Q: What are the starting sequences, and how does the binder sit?

A: The target is an HMA domain-containing protein from Pseudomonadota: MIFFIIGALPNAIAWAQESTTTVIQVDGLSCPFCTYGLEKQLKKVVGVGSVSIDMKEGKATITMQQSVDDSVLRQAVEKAGFTARNISHR

The binder is a nanobody, numbered sequentially rather than by an antibody scheme: QVQLVESGGGLAKPGGSLRLSCVATGTSSRFLLAGWYRQAPGKDRELVAEIFINGNANYADSVKGRFTISRDDAKNAVYLQMSDLKSEDTAVYYCNIDLPPEPGYYPSAEEYWGQGTRVTVSS

Predicted starting complex, target first:
Amino acid sequence: MIFFIIGALPNAIAWAQESTTTVIQVDGLSCPFCTYGLEKQLKKVVGVGSVSIDMKEGKATITMQQSVDDSVLRQAVEKAGFTARNISHR
Amino acid sequence: QVQLVESGGGLAKPGGSLRLSCVATGTSSRFLLAGWYRQAPGKDRELVAEIFINGNANYADSVKGRFTISRDDAKNAVYLQMSDLKSEDTAVYYCNIDLPPEPGYYPSAEEYWGQGTRVTVSS
Repeated sequence: MIFFIIGALPNAIAWAQESTTTVIQVDGLSCPFCTYGLEKQLKKVVGVGSVSIDMKEGKATITMQQSVDDSVLRQAVEKAGFTARNISHR
Repeated sequence: QVQLVESGGGLAKPGGSLRLSCVATGTSSRFLLAGWYRQAPGKDRELVAEIFINGNANYADSVKGRFTISRDDAKNAVYLQMSDLKSEDTAVYYCNIDLPPEPGYYPSAEEYWGQGTRVTVSS
């Protein structure tokens, strides 16, 4: 009986990669060393995959592997000593 | 090699004060993040206070208004001023420091822990 090997592969592979991009406008990004704290706080949030910080544009771009309430993201930014102005999901 | 030297623990009465110190040796890098954790017998380790390189500090609700974290980058030190001590503050206190792997390199960090210093608050 070899029936269960075939059923697992196509379905699991076809839908394994789903993520969304969230962009957070962040006030107070003026120090390269300070971005470490922002990245660390955002990465602690369950469902956040990667974090990229653009100091020139004042943006944190994160990949979301599951839905996260905007208030949780704002709190993470505030704990790092910054203010979240706008949160956009793409 | 980086080592953390903790001091300032000991016995205090309720309402008293202690100042914990943690000094990093073997590095010239500034702390990207420094903090104090505590663990009471039979309990999980909890964050007490942390301070980022930009000077922003966060505190556990149970210590707000009583404890103050500070840092002195010239001395590679982080401090915890504990005031209005309560019996529930009795625990082993651990210094925790994030350092870049080399001076001037901030995108990643290595985490270091002190050996712990005991604080006992009893009448």

All structures and effects on binding here come from computation, not experiment. The binder's CDR1 and CDR3 cover the target's helical P32, F33, Y36 and K40. CDR2 lies along the same helix and reaches the target's K79 to G81.

Q: Would the binder bind better or worse after L33N and I53L?

A: Worse, by prediction. In the parent sequence, CDR1's L33 rests against the target's K40, and CDR2's I53 against its F33 and C34. The mutant has no reliable pose. Added polarity at 33 or altered branching at 53 could be responsible.

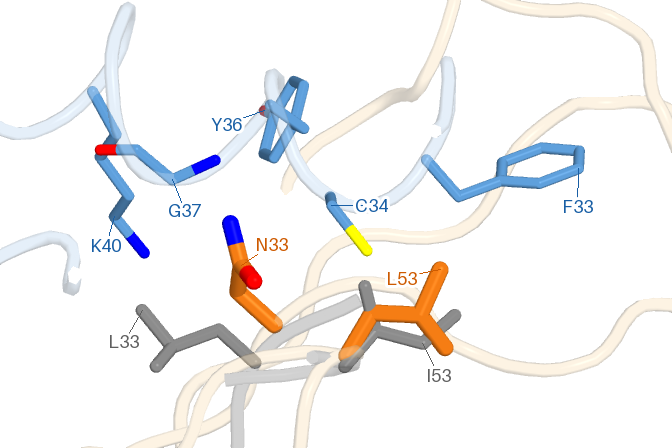
L33N and I53L near the target's F33, C34 and K40, with old side chains gray, new ones orange and target residues blue. The close-ups each come from a single predicted structure, whose polar contacts are dashed; the text counts only contacts that most of the models share.

Q: What should N54F with Y106M do to binding strength?

A: Probably weaken it, going by the prediction. CDR2's N54 hydrogen-bonds to the target's A80 backbone, which phenylalanine's side chain cannot do, and CDR3's Y106 lays its ring on the target's P32 and F33. Either loss might explain why the mutant cannot be placed confidently.

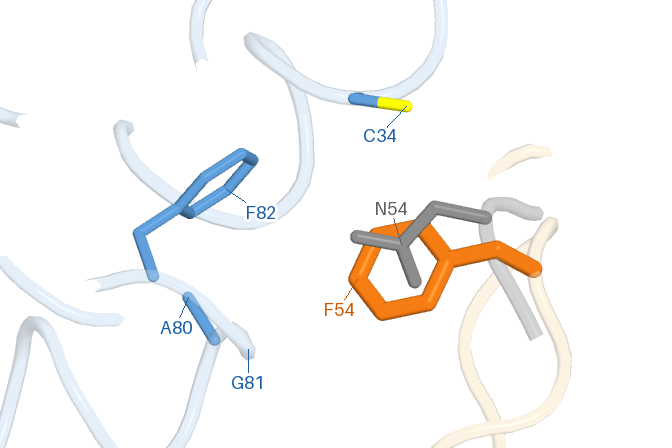
N54F near the target's C34, A80 and G81.

Q: With L33I and Y106L, does the binder hold on any differently?

A: Yes, it is predicted to hold on better, and this becomes the parent sequence. Binder residue 33 shifts from the target's K40 to Y36, whose ring may suit isoleucine, while L106 keeps no steady contact. Neither substitution can be credited alone.

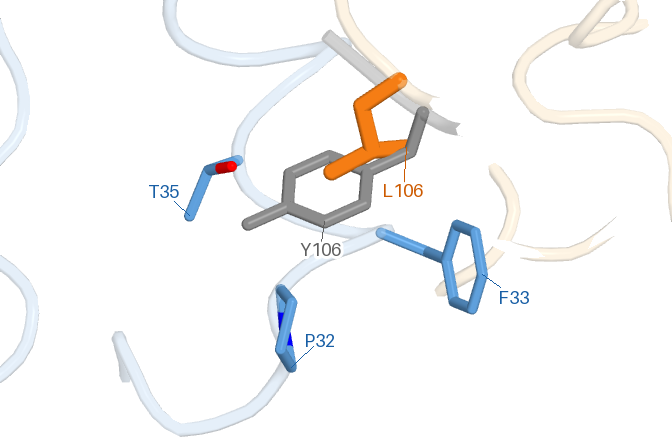
Y106L near the target's P32, F33 and T35.

Q: Do L32I and E111W give the target a stronger partner?

A: No, a far weaker one is expected. CDR1's L32 nestles against the target's F33 and Y36, while CDR3's E111 only grazes its K40. The mutant's pose is uncertain; isoleucine's branching or tryptophan's bulk may fit poorly.

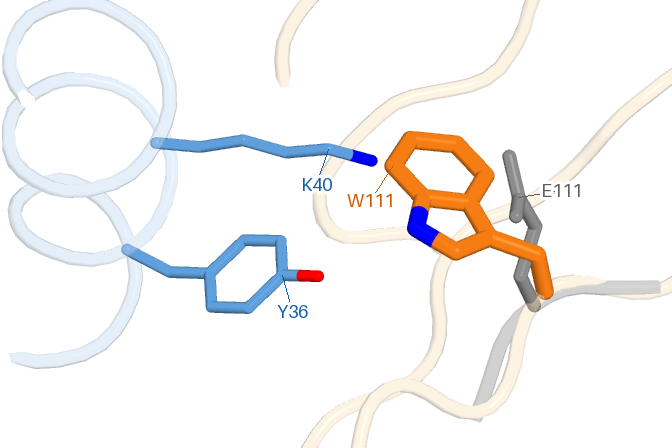
E111W overlaid on the parent's pose, near the target's Y36 and K40.

Q: Does L32Y with N54L help or hurt?

A: It hurts badly in the prediction, leaving no dependable pose. Tyrosine may crowd L32's place by the target's two rings. N54 touches the target's C34 and bonds to its A80 backbone, and leucine cannot supply that bond.

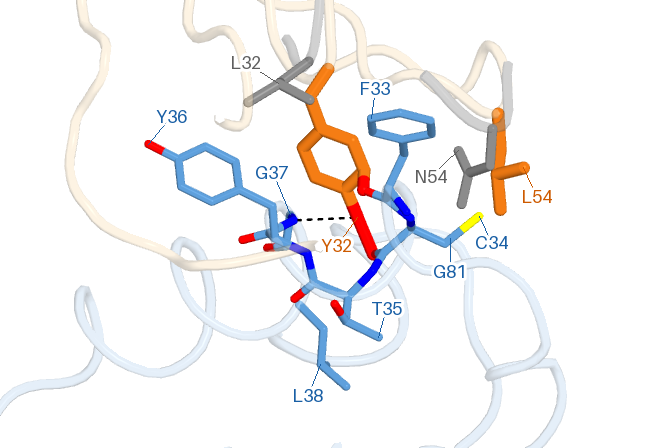
L32Y and N54L near the target's F33, C34 and Y36.

Q: Rate E111I as a modification.

A: Most likely beneficial for predicted binding, and it is carried forward. Both side chains merely brush the target's K40, so contacts do not explain the gain. An acid near that lysine appears unnecessary at this position.

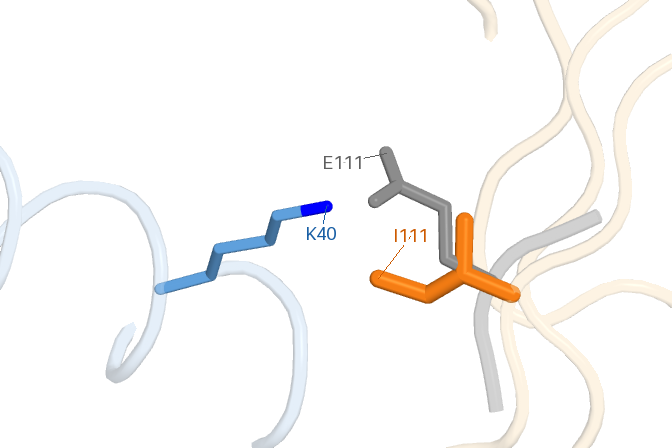
E111I beside the target's K40.

Q: Is binding better or worse after L32P?

A: Much worse, as modelled, with no trustworthy pose. Proline lacks leucine's reach toward the target's F33 and Y36 and constrains the backbone, so it may disturb both the packing and CDR1's shape.

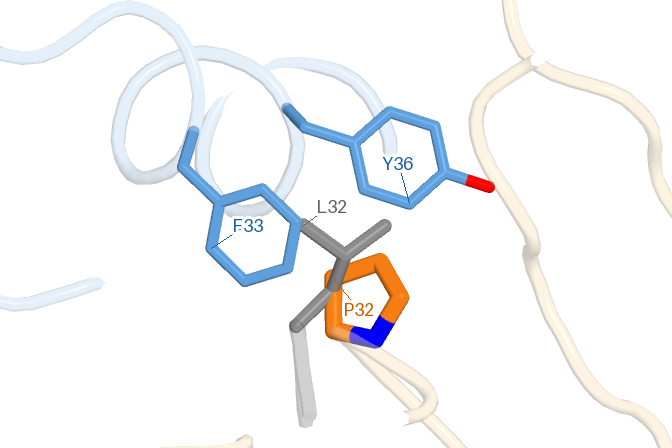
L32P beside the target's F33 and Y36.

Q: What would you expect from P107R with I111E?

A: Weaker binding is expected. CDR3's P107 leans on the target's E39, whereas arginine finds no lasting contact despite its complementary charge. Residue 111 still skims the target's K40, and the binder's E50 gains a hydrogen bond to the target's Q41. Undoing the helpful E111I could explain the decline, though arginine may contribute.

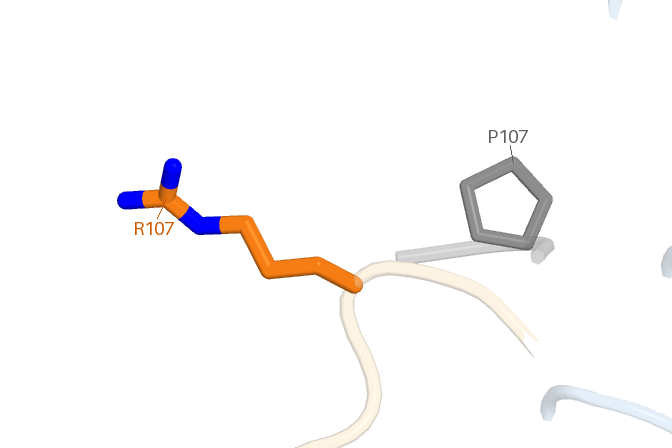
P107R, with the parent overlaid on the mutant's pose and no target residue close enough to draw.

Q: Does swapping in I53V change the binder's hold?

A: Yes, the predicted hold loosens. Valine still meets the target's F33 and C34, but with one carbon fewer it probably fills that hydrophobic spot less fully.

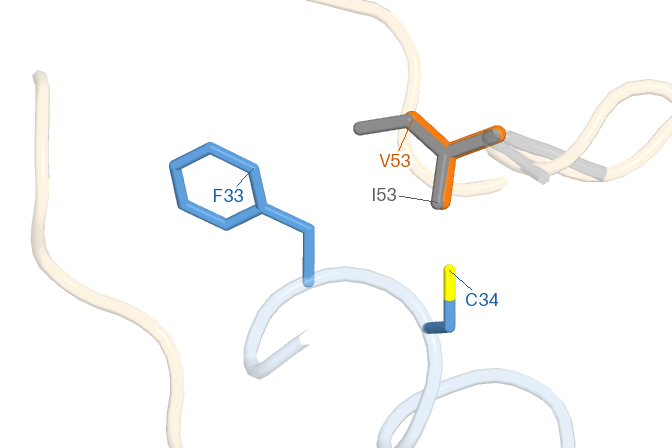
I53V beside the target's F33 and C34.

Q: Does Y105I make a stronger partner than the parent sequence?

A: No, a roughly equivalent one by prediction, so the parent stays. Neither side chain at this CDR3 position touches the target consistently. Neighboring P107 loses contact with the target's E39, apparently at little cost.

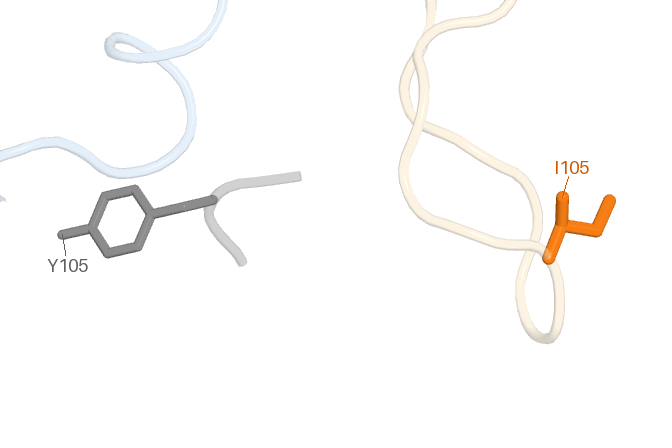
Y105I, with the parent overlaid on the mutant's pose and no target residue close enough to draw.

Q: Do N54L and P107L help or hurt?

A: They hurt computed binding greatly. L54 touches the target's C34 but gives up the A80 backbone bond, and L107 loses proline's contact with the target's E39. The binder's E50 gains a hydrogen bond to the target's Q41 and a salt bridge to its K44, without rescuing the mutant. The A80 bond looks the likelier loss to matter, though it is not isolated.

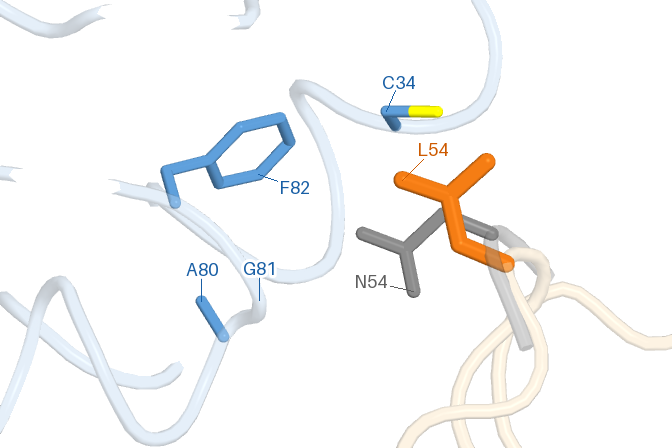
N54L near the target's C34, A80 and G81.

Q: How do you rate F52L?

A: Most likely neutral for predicted binding, and it is not kept. CDR2's F52 covers the target's G37, Q41 and A80; the smaller leucine retains G37 and A80. There may be compensation, since the binder's I33 now reaches the target's K40, and its E50 engages the target's Q41 and K44.

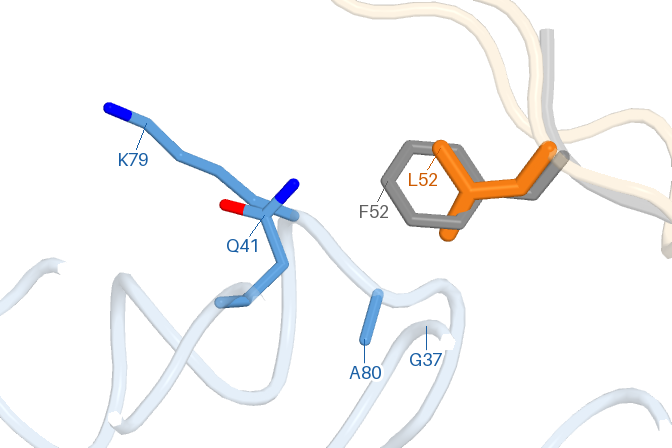
F52L near the target's G37, Q41 and A80.

Q: After N58E, would the binder bind better or worse?

A: Far worse, the prediction says, with no convincing pose. CDR2's N58 lies against the target's K79 and hydrogen-bonds to its backbone. Glutamate might seem suited to a lysine, but it cannot donate a hydrogen bond, and the target's nearby E78 may repel it.

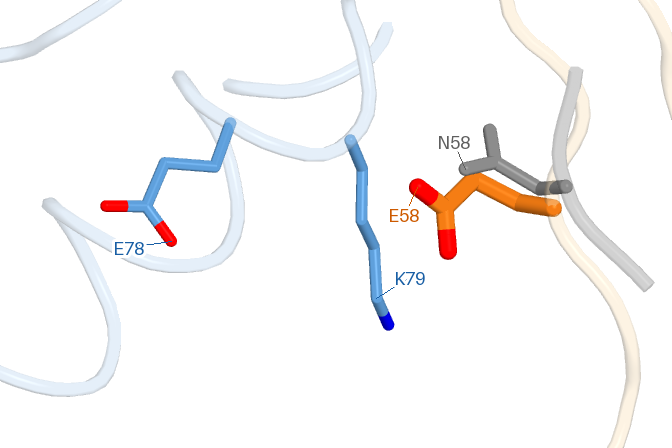
N58E beside the target's E78 and K79.

Q: What should L106Y with P107R do?

A: They are expected to strengthen binding, and both are carried forward. L106 only grazes the target's Y36, whereas the restored tyrosine sits on its P32 and F33. Residue 107 trades contact with the target's E39 for a faint touch on Y36. Ring packing is a plausible cause, but arginine's share is unknown.

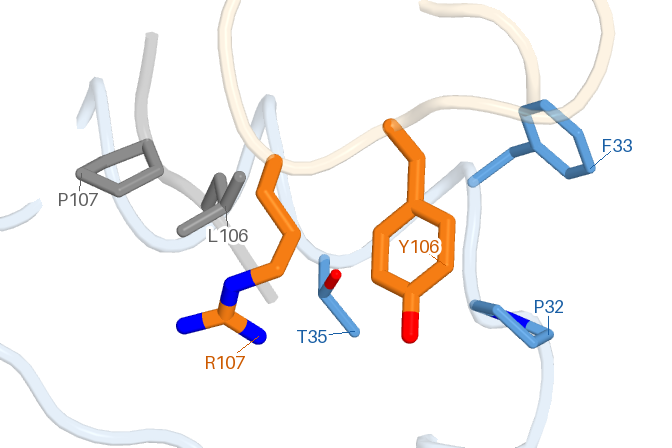
L106Y and P107R near the target's P32, F33 and T35, with the parent overlaid on the mutant's pose.

Q: With L32Y and I33F, does the binder hold on differently?

A: Yes, its modelled hold is much weaker. Y32 still meets the target's F33 and Y36, but binder residue 33 moves from the target's Y36 to K40, and N54 loses contact with the target's C34. Two larger rings in CDR1 may push the binder out of register.

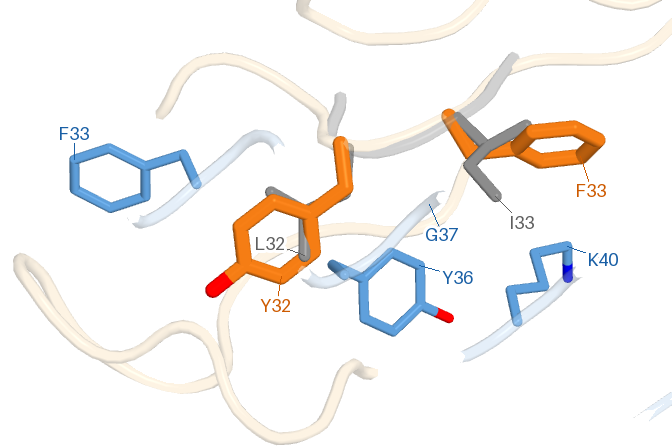
L32Y and I33F near the target's F33, Y36 and K40.

Q: Do D98S and I111M give the target a stronger partner?

A: No, a much weaker one is predicted, and its pose is unresolved. CDR3's D98 packs against and hydrogen-bonds to the target's Y36 and forms a salt bridge with its K40. Serine is shorter and uncharged. Since I111 only brushes those residues, D98S is the likelier cause, though it is not tested alone.

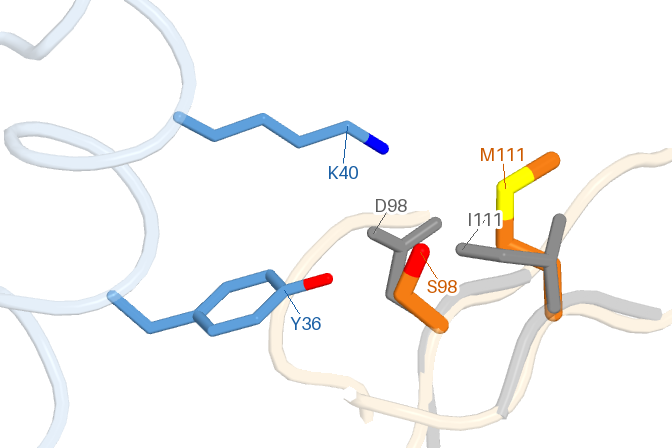
D98S and I111M overlaid on the parent's pose, near the target's Y36 and K40.

Q: Which design comes out best overall?

A: The one carrying L33I, P107R and E111I, with Y106 restored: QVQLVESGGGLAKPGGSLRLSCVATGTSSRFLIAGWYRQAPGKDRELVAEIFINGNANYADSVKGRFTISRDDAKNAVYLQMSDLKSEDTAVYYCNIDLPPEPGYYRSAEIYWGQGTRVTVSS

It is predicted to bind far better than the starting design, with a confidently modelled interface.

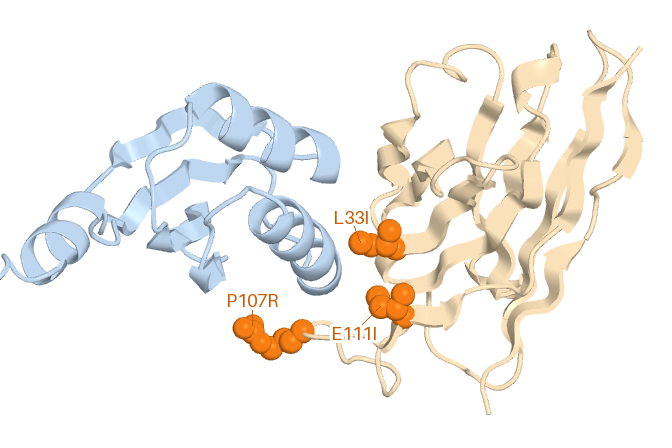
The whole final complex, with the target pale blue, the binder pale orange and side chains that differ from the start as orange spheres.

Q: What does this target want from a binder?

A: The predictions favor closely fitted hydrophobic side chains around the target's P32, F33, C34 and Y36: leucine at binder position 32, isoleucine at 53 and, on evidence from paired substitutions, isoleucine at 33 and tyrosine at 106. They favor D98 facing the target's Y36 and K40, and asparagines at 54 and 58 bonding to its A80 and K79 backbone. The binder's N56 also bonds there, but is untested.

Position 52 accepts phenylalanine or leucine, 105 tolerates isoleucine, and 111 prefers isoleucine to glutamate. The predictions argue against proline at 32, valine at 53 and glutamate at 58, and, less directly, against bulky rings in CDR1, hydrophobic replacements for N54 and removing D98's charge.